Target, a GTP-binding protein: MSDTKKPEKPLVLKVLTAGEGGVGKTTLLHRYIEGEFQANTKMTIGVQFFLKELELNSKKVILQIWDFGGQERFRMLLKSYANGAKGALLLFDLTRPLTLDRIDEWVNICRSDDPDLPIIFLGTKFDLKDQVSIEDDYILEFVERFNLVTYLKTSSKSGRNVHKSFEILSENILKHLELI

Starting nanobody, numbered sequentially along the chain: QVQLQESGGGLVQPGSSLRLSCAASGFPFDEDDMHWVRQAPGKGPEWVSIISEDGDYTNYATSVKGRFSISRDNPSKTLYLQMNSLRPEDSAVYYCARILILLPRFLSRRSSKYRGQGTQVTVSS

Co-folded model of the target and the binder:
């Protein structure tokens, strides 16, 4: 039997964007793709996903990014959609401390299929930094408590850390899968 | 290639001051938030301070607030940590980092892309 694999077959990685309503999940995704639509937007009972191609360590990777925006109240359905995920971005709003109240529930949803799933913690809307009232020490307690990969402050308006968030997530997924 | 090189550590007496430097190359330094993180023997990493890419936002861990001051010079791609009123509990290896790396698995795998090799600070009477 031939040992030949299709050359340059991209690795497809399912990733989630999670967090309370209004934290900017869909806005982050639109900023990341910068208006270029590379996916058939598919609705699976109100959940959209996007495809984004990137290259890491000379490996061709396609991110299949599931946007939980607009479906935050359907926790059982979201657990079903988390099946097969290889990583997640977990968002909260730096200007709205209440968006941290249910982080444990979001972690449970994201990790329903893999208890060690890599999760990047994102504090959004940093362009409104004069309205930020949450101390970084407090945010870092969540990173330690839930064994999150790291924490970044993002702004979809300016693009701050948007691409870096997906790059770091993708690298950690590949390391988690022992592919790099 | 991304490189981060810390310097300025040493052995000092309690109450002394030290200034740490971190020389960066191989990435757009002025686009990244920068951090100081420290690790004492037998303990996990501890976040110390952040400075935003433009220097307009800084913040500190409660344990060092009022004693430490973070700064950056983007033209020279250098990050600084001025440490005043040093205490024995400040003894640690100090790392500069492009991202906040708190998990032990990140430290054990080490990535020069995100953090340097560290500089030792020892505060001893």
């Amino acid at each position: 039997m031939s040992d030949t694999k299709k050359p340059e077959k991209p690795l497809v990685l399912k990733v989630l964007t999670a967090g309370e309503g209004g934290v900017g999940k869909t806005t982050l995704l639109h900023r990341y793709i910068e208006g270029e639509f590379q996916a058939n937007t598919k609705m699976t009972i109100g959940v959209q996903f996007f495809l984004k191609e990137l290259e890491l360590n000379s490996k061709k990777v396609i991110l299949q990014i599931w946007d939980f925006g607009g479906q935050e109240r359907f926790r059982m359905l979201l657990k079903s959609y988390a099946n097969g995920a290889k990583g997640a971005l977990l968002l909260f709003d730096l200007t709205r401390p209440l968006t941290l109240d249910r982080i444990d529930e979001w972690v449970n949803i994201c990790r329903s299929d893999d208890p060690d799933l890599p999760i990047i913690f994102l504090g959004t809307k940093f362009d409104l930094k004069d309205q930020v009232s949450i101390e970084d020490d407090y945010i870092l307690e969540f990173v330690e408590r839930f064994n999150l990969v790291t924490y970044l402050k993002t702004s979809s308006k300016s693009g701050r850390n948007v691409h870096k968030s997906f790059e770091i997530l993708s690298e950690n997924i590949l390391k988690h899968l022992e592919l790099i | 290639q991304v490189q981060l090189q810390e310097s300025g550590g040493g052995l000092v007496q309690p109450g002394s001051s030290l200034r740490l430097s971190c020389a960066a190359s191989g990435f757009p330094f002025d686009e990244d938030d920068m951090h100081w993180v420290r690790q004492a023997p037998g303990k996990g990493p501890e976040w110390v301070s952040i400075i935003s890419e433009d220097g307009d936002y800084t913040n500190y861990a409660t344990s060092v607030k009022g004693r430490f001051s973070i700064s950056r010079d983007n033209p020279s791609k250098t990050l600084y940590l001025q440490m005043n009123s040093l205490r024995p509990e400040d003894s640690a290896v100090y790392y500069c980092a492009r991202i906040l790396i708190l998990l032990p698995r990140f430290l054990s795998r080490r990535s020069s892309k995100y953090r340097g090799q560290g500089t030792q600070v020892t505060v001893s009477s």

All structures and binding outcomes here are computed predictions, not measurements.

## Mutant 1

Changing tyrosine 57 to tryptophan and leucine 100 to lysine leaves the binder's predicted hold far looser than that of the starting design. Tyr57 in CDR2 originally lies against target Phe126 and Lys153 and hydrogen-bonds to Asp136, while Leu100 in CDR3 meets target Leu140. The mutant has no reliable pose, so extra bulk and charge beside a hydrophobic residue are only possible causes.

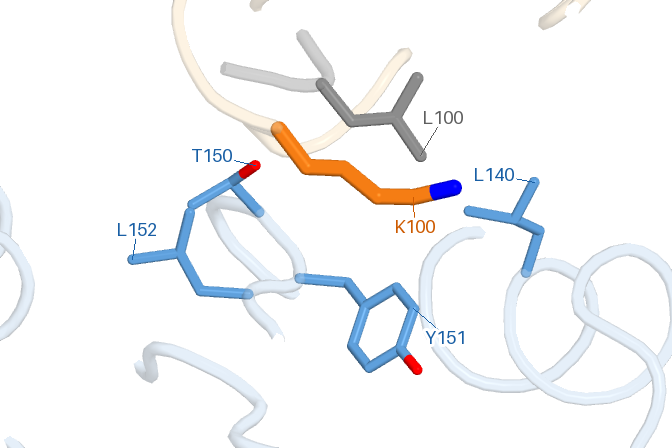
Leucine 100 to lysine, overlaid on the earlier pose, with the old side chain gray, the new one orange and target Leu140 and Thr150 blue. In every panel, a dashed line is a polar contact in that particular model; the discussion ignores those that don't recur across predictions.

## Mutant 2

Against the running best, the mutant with glutamate 53 to asparagine and leucine 100 to serine wins on predicted affinity. In CDR2, a hydrogen bond replaces the salt bridge to target Arg160. Ser100 gives up target Leu140 but adds a hydrogen bond to Thr150. Either change could account for the gain, and both carry forward.

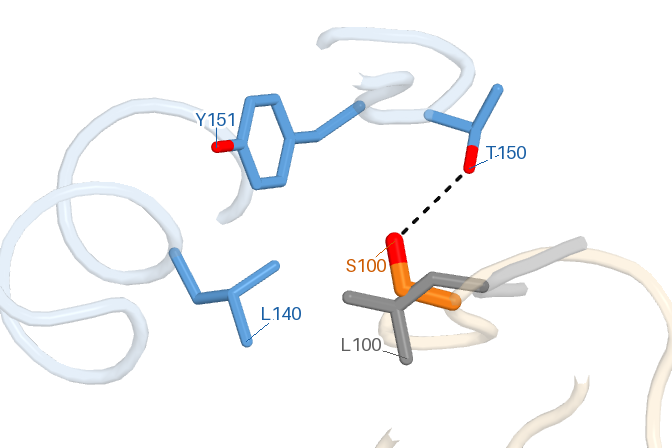
Leucine 100 to serine beside target Leu140, Thr150 and Tyr151.

## Mutant 3

Following isoleucine 50 to valine and serine 52 to threonine in CDR2, modelled affinity decreases relative to the running best. Thr52 gains packing against target Phe126 and Arg160, but the shorter Val50 only grazes target Lys153, where isoleucine rests. That loss may outweigh the gain.

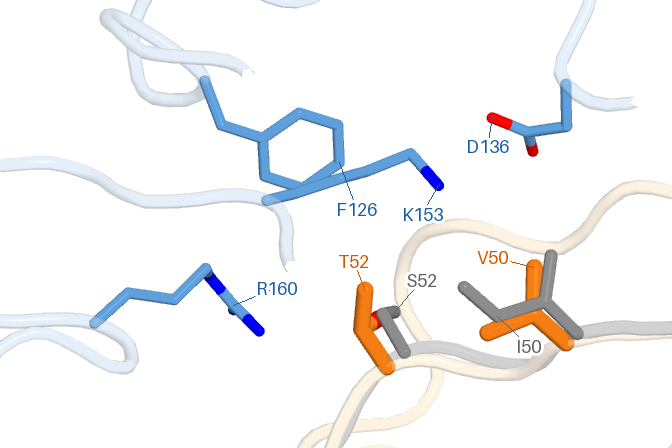
Isoleucine 50 to valine and serine 52 to threonine, with target Phe126, Lys153 and Arg160.

## Mutant 4

Changing leucine 103 to serine and arginine 109 to lysine in CDR3 produces tighter predicted binding than the running best. Ser103 makes less contact with target Asn147, and binder Ser100 loses a hydrogen bond to target Thr150. However, Arg109 sits near positive target Lys175 whereas Lys109 has no lasting contact, so reduced repulsion may help. Both changes are kept.

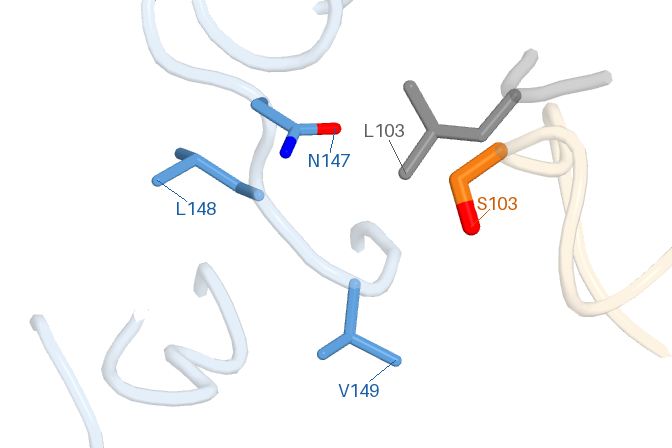
Leucine 103 to serine near target Asn147, Leu148 and Val149.

## Mutant 5

Benchmarked against the running best, the mutant with aspartate 32 to asparagine and lysine 113 to leucine ranks lower for predicted binding. Two salt bridges disappear: Asn32 in CDR1 only hydrogen-bonds to target Lys164, and Leu113 in CDR3 hardly reaches target Glu171. Lost charge pairing is the likely cost.

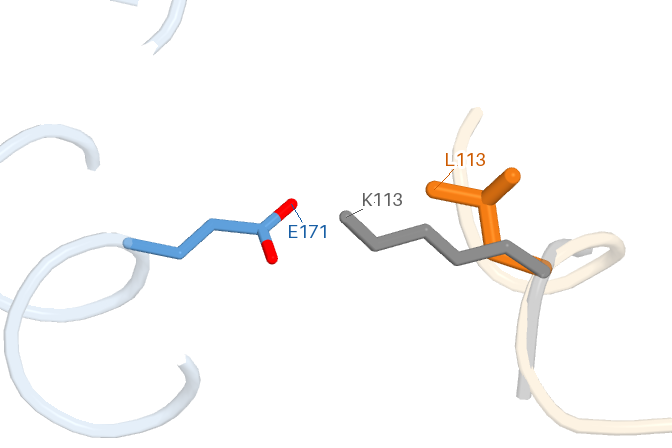
Lysine 113 to leucine beside target Glu171.

## Mutant 6

Changing aspartate 32 to glutamate and tyrosine 114 to arginine leaves the modelled hold far looser than in the running best. Glu32 still pairs with target Lys164. In CDR3, Arg114 forms a salt bridge with target Glu171 in place of tyrosine's hydrogen bond, but loses the packing on target Ile168. The contacts do not readily explain so large a drop.

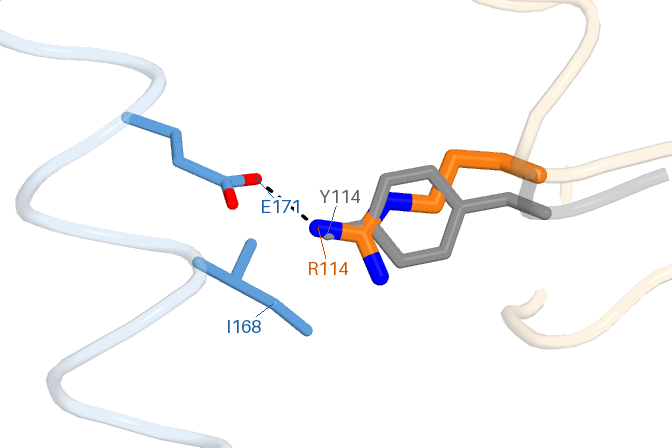
Tyrosine 114 to arginine, with target Ile168 and Glu171.

## Mutant 7

Against the running best, the CDR3 mutant with isoleucine 99 to proline and arginine 105 to asparagine loses heavily on computed affinity. Both positions gain contacts, Pro99 with target Thr150 and Leu152, and Asn105 with target Asn147. Yet binder Ile50, Arg98 and Tyr114 lose interactions, suggesting that proline's constrained backbone may shift the fit.

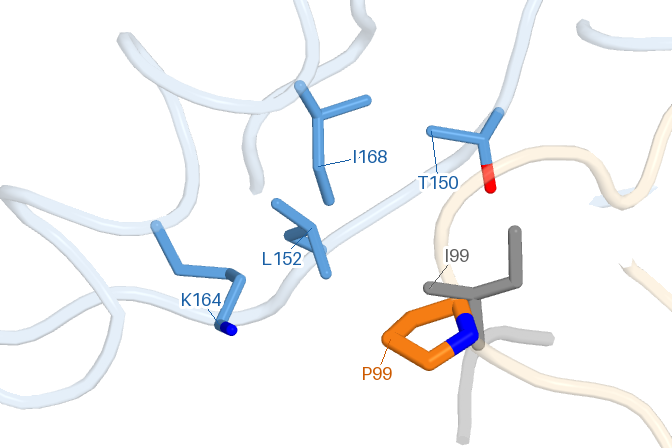
Isoleucine 99 to proline among target Thr150, Leu152, Lys164 and Ile168.

## Mutant 8

After isoleucine 99 to leucine and serine 100 to leucine, predicted affinity falls below that of the running best. Leu99 settles against target Thr150 and Ile168, and Leu100 regains target Leu140 while giving up serine's bond to the Tyr151 backbone. Binder Ile50, Arg98 and Tyr114 again lose contacts, so local packing may come at a cost elsewhere.

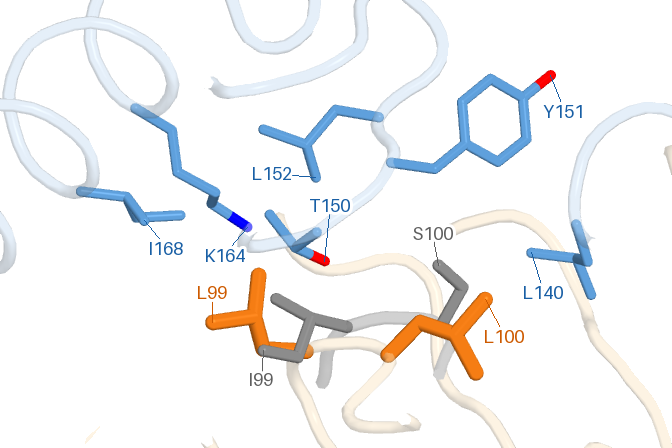
Isoleucine 99 to leucine and serine 100 to leucine, with target Leu140, Thr150 and Ile168.

## Mutant 9

Changing serine 100 to leucine and phenylalanine 106 to tryptophan produces tighter modelled binding than the running best. In CDR3, Trp106 keeps phenylalanine's contact with target Val149, extends to Pro118 and hydrogen-bonds to Asn147, as its larger ring and NH group allow. Leu100 again meets target Leu140. Tryptophan plausibly contributes, though its effect is not isolated. Both changes carry forward.

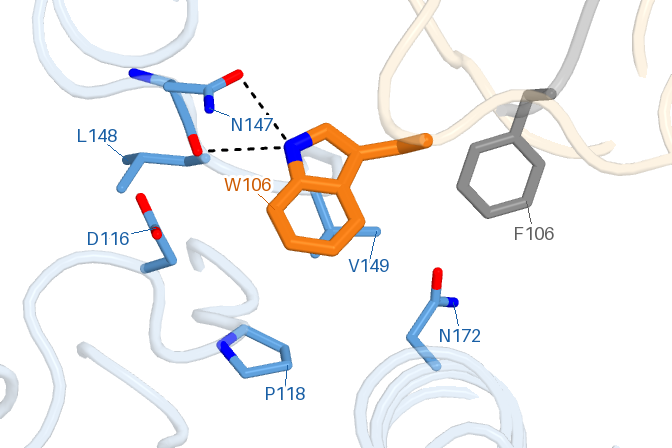
Phenylalanine 106 to tryptophan, with the old binder overlaid on the new pose, near target Pro118, Asn147 and Val149.

## Mutant 10

Compared with the running best, the mutant with aspartate 32 to glutamate and tryptophan 106 to phenylalanine ranks lower for predicted binding. Glu32 preserves the bridge to target Lys164. Phe106 lies along target residues 147 to 149 but loses Pro118 and the hydrogen bonds to Asn147, consistent with a preference for tryptophan.

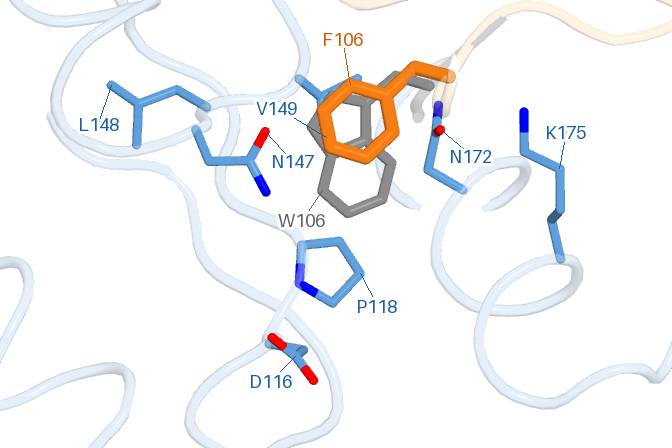
Tryptophan 106 to phenylalanine beside target Pro118, Asn147 and Val149.

## Mutant 11

Changing isoleucine 50 to glutamate and serine 103 to glutamate loosens the predicted hold versus the running best. Glu50 pairs with target Lys153 but sits near Asp136, which loses its bond to binder Tyr57. Glu103 gives up a hydrogen bond to target Asn147 and approaches Glu144. Repulsion between acids probably outweighs the new bridge.

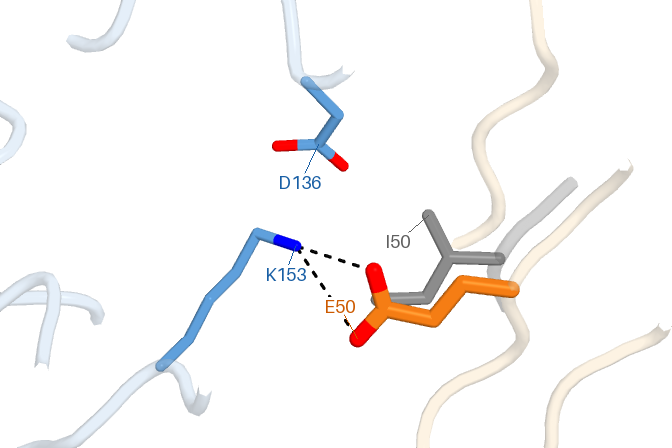
Isoleucine 50 to glutamate, with target Asp136 and Lys153.

## Mutant 12

Against the running best, the mutant with aspartate 33 to asparagine and tyrosine 57 to phenylalanine loses by a wide margin on predicted affinity. The changes remove the CDR1 charge that pairs with target Arg160 and the hydroxyl that bonds to target Asp136. Either may matter, but no dependable pose emerges.

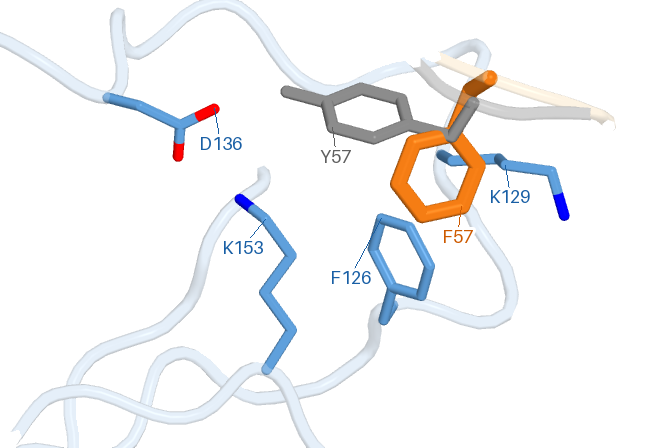
Tyrosine 57 to phenylalanine, overlaid on the earlier pose, with target Phe126, Asp136 and Lys153.

## Mutant 13

Following aspartate 32 to glutamate and isoleucine 99 to glycine, computed affinity drops sharply from the running best. Ile99 nestles against target Thr150, Lys164 and Ile168, and Asp32 pairs with that same lysine. Glycine would remove the packing and could loosen the loop, though the mutant's placement is too uncertain to confirm this.

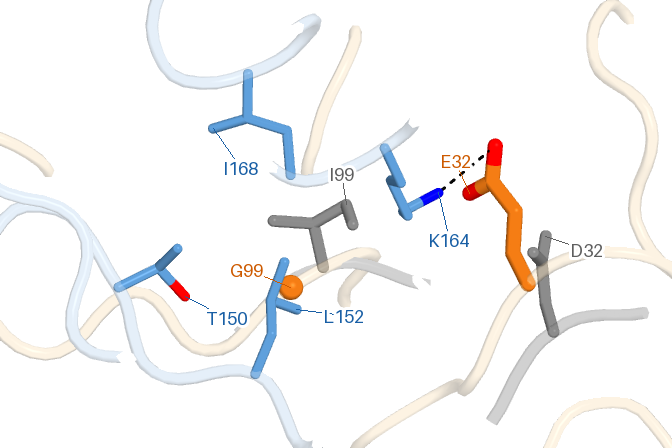
Isoleucine 99 to glycine and aspartate 32 to glutamate, with target Thr150, Lys164 and Ile168.

## Mutant 14

Changing aspartate 32 to glycine and tyrosine 57 to serine produces far looser predicted binding than the running best. The complex cannot be modelled with confidence. Glycine has no charge for target Lys164, and serine has no ring to cover target Phe126 and Lys153, so both sites probably suffer.

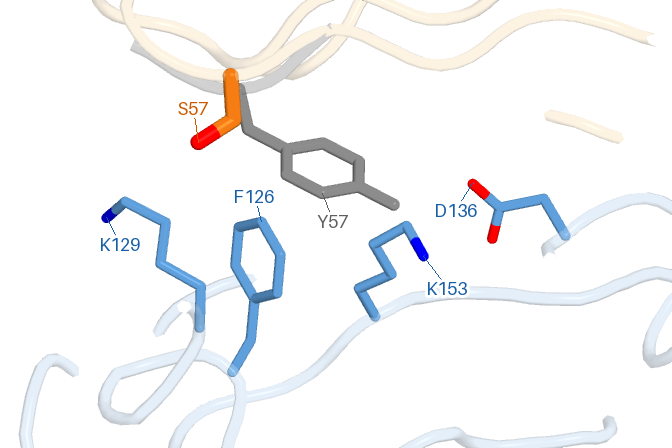
Tyrosine 57 to serine, overlaid on the earlier pose, with target Phe126, Asp136 and Lys153.

## Mutant 15

Benchmarked against the running best, the CDR3 mutant with leucine 102 to tryptophan and tryptophan 106 to arginine ranks far lower for modelled binding. Position 102 moves from target Leu140 to Val143 and Glu144. Arg106 retains target Val149 but loses Pro118 and Asn147. Disrupted packing at either site could be responsible.

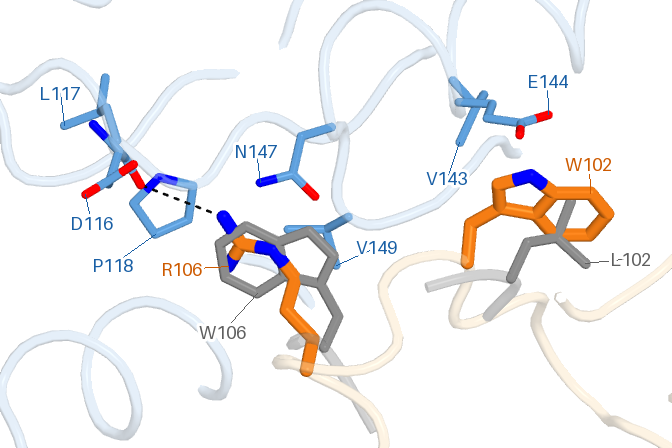
Leucine 102 to tryptophan and tryptophan 106 to arginine, with target Pro118, Val143, Glu144 and Val149.

## Mutant 16

Changing leucine 100 to proline and tryptophan 106 to lysine leaves the expected hold much looser than in the running best. Pro100 touches target Leu140 and Tyr151 but loses the backbone bond to Thr150, perhaps because proline lacks an amide hydrogen. Lys106 merely rests against target Asn147, without tryptophan's broad packing or hydrogen bonds.

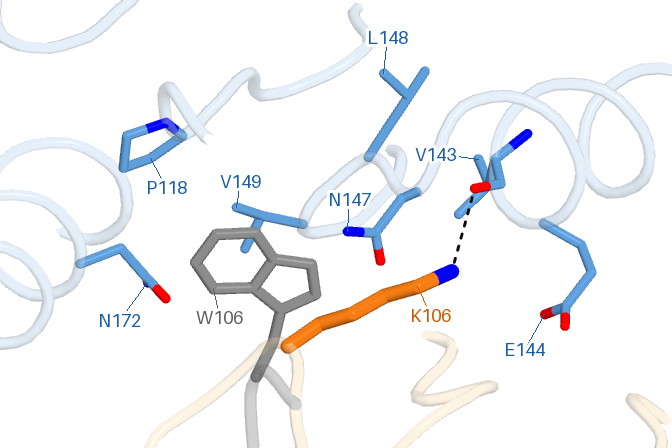
Tryptophan 106 to lysine near target Pro118, Asn147 and Val149.

## Mutant 17

Against the running best, the mutant with asparagine 53 to glutamate and serine 112 to tyrosine loses on predicted affinity. Glu53 restores the salt bridge to target Arg160 in place of a hydrogen bond, and CDR3 position 112 has no stable target contact either way. These contacts do not explain the loss.

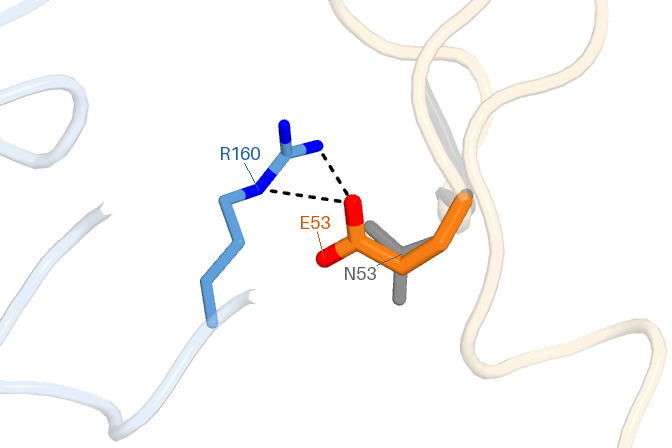
Asparagine 53 to glutamate beside target Arg160.

## The overall best

Mutant 9 is the best design, with a confidently modelled interface and far better predicted binding than the start. It carries glutamate 53 to asparagine, leucine 103 to serine, phenylalanine 106 to tryptophan and arginine 109 to lysine, with position 100 back to leucine.

Final sequence: QVQLQESGGGLVQPGSSLRLSCAASGFPFDEDDMHWVRQAPGKGPEWVSIISNDGDYTNYATSVKGRFSISRDNPSKTLYLQMNSLRPEDSAVYYCARILILSPRWLSKRSSKYRGQGTQVTVSS

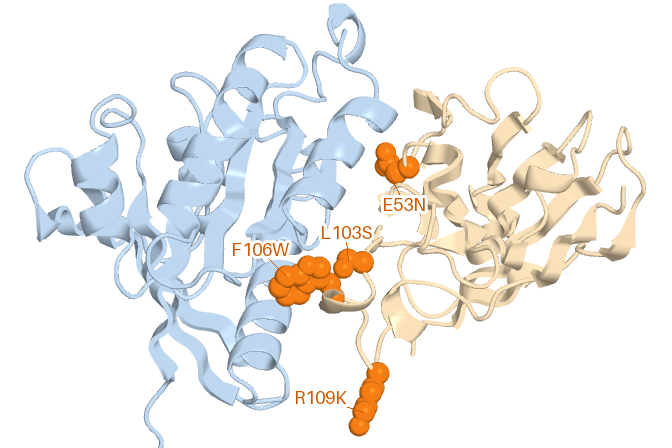
The final complex, with the target pale blue, the binder pale orange and side chains that differ from the start as orange spheres.

## What the target wants

Because the changes come in pairs, preferences at single positions are inferences. The predictions favor hydrophobic CDR3 packing: Ile99 against target Ile168, Leu100 and Leu102 against target Leu140, and Trp106 across target Pro118 and Val149, bonding to Asn147. Serine also appears workable at binder position 100. In CDR2, they favor Ile50 against target Lys153, and Tyr57, with a ring for target Phe126 and a hydroxyl for Asp136.

Around this packing, they favor binder Asp32, Asp33 and Lys113 paired with target Lys164, Arg160 and Glu171 respectively, plus neutral polar side chains at binder positions 53 and 103. They disfavor removing those charge pairs, placing acids near target Asp136 or Glu144, and giving the binder proline at 99 or 100, glycine at 99 or a basic residue at 106.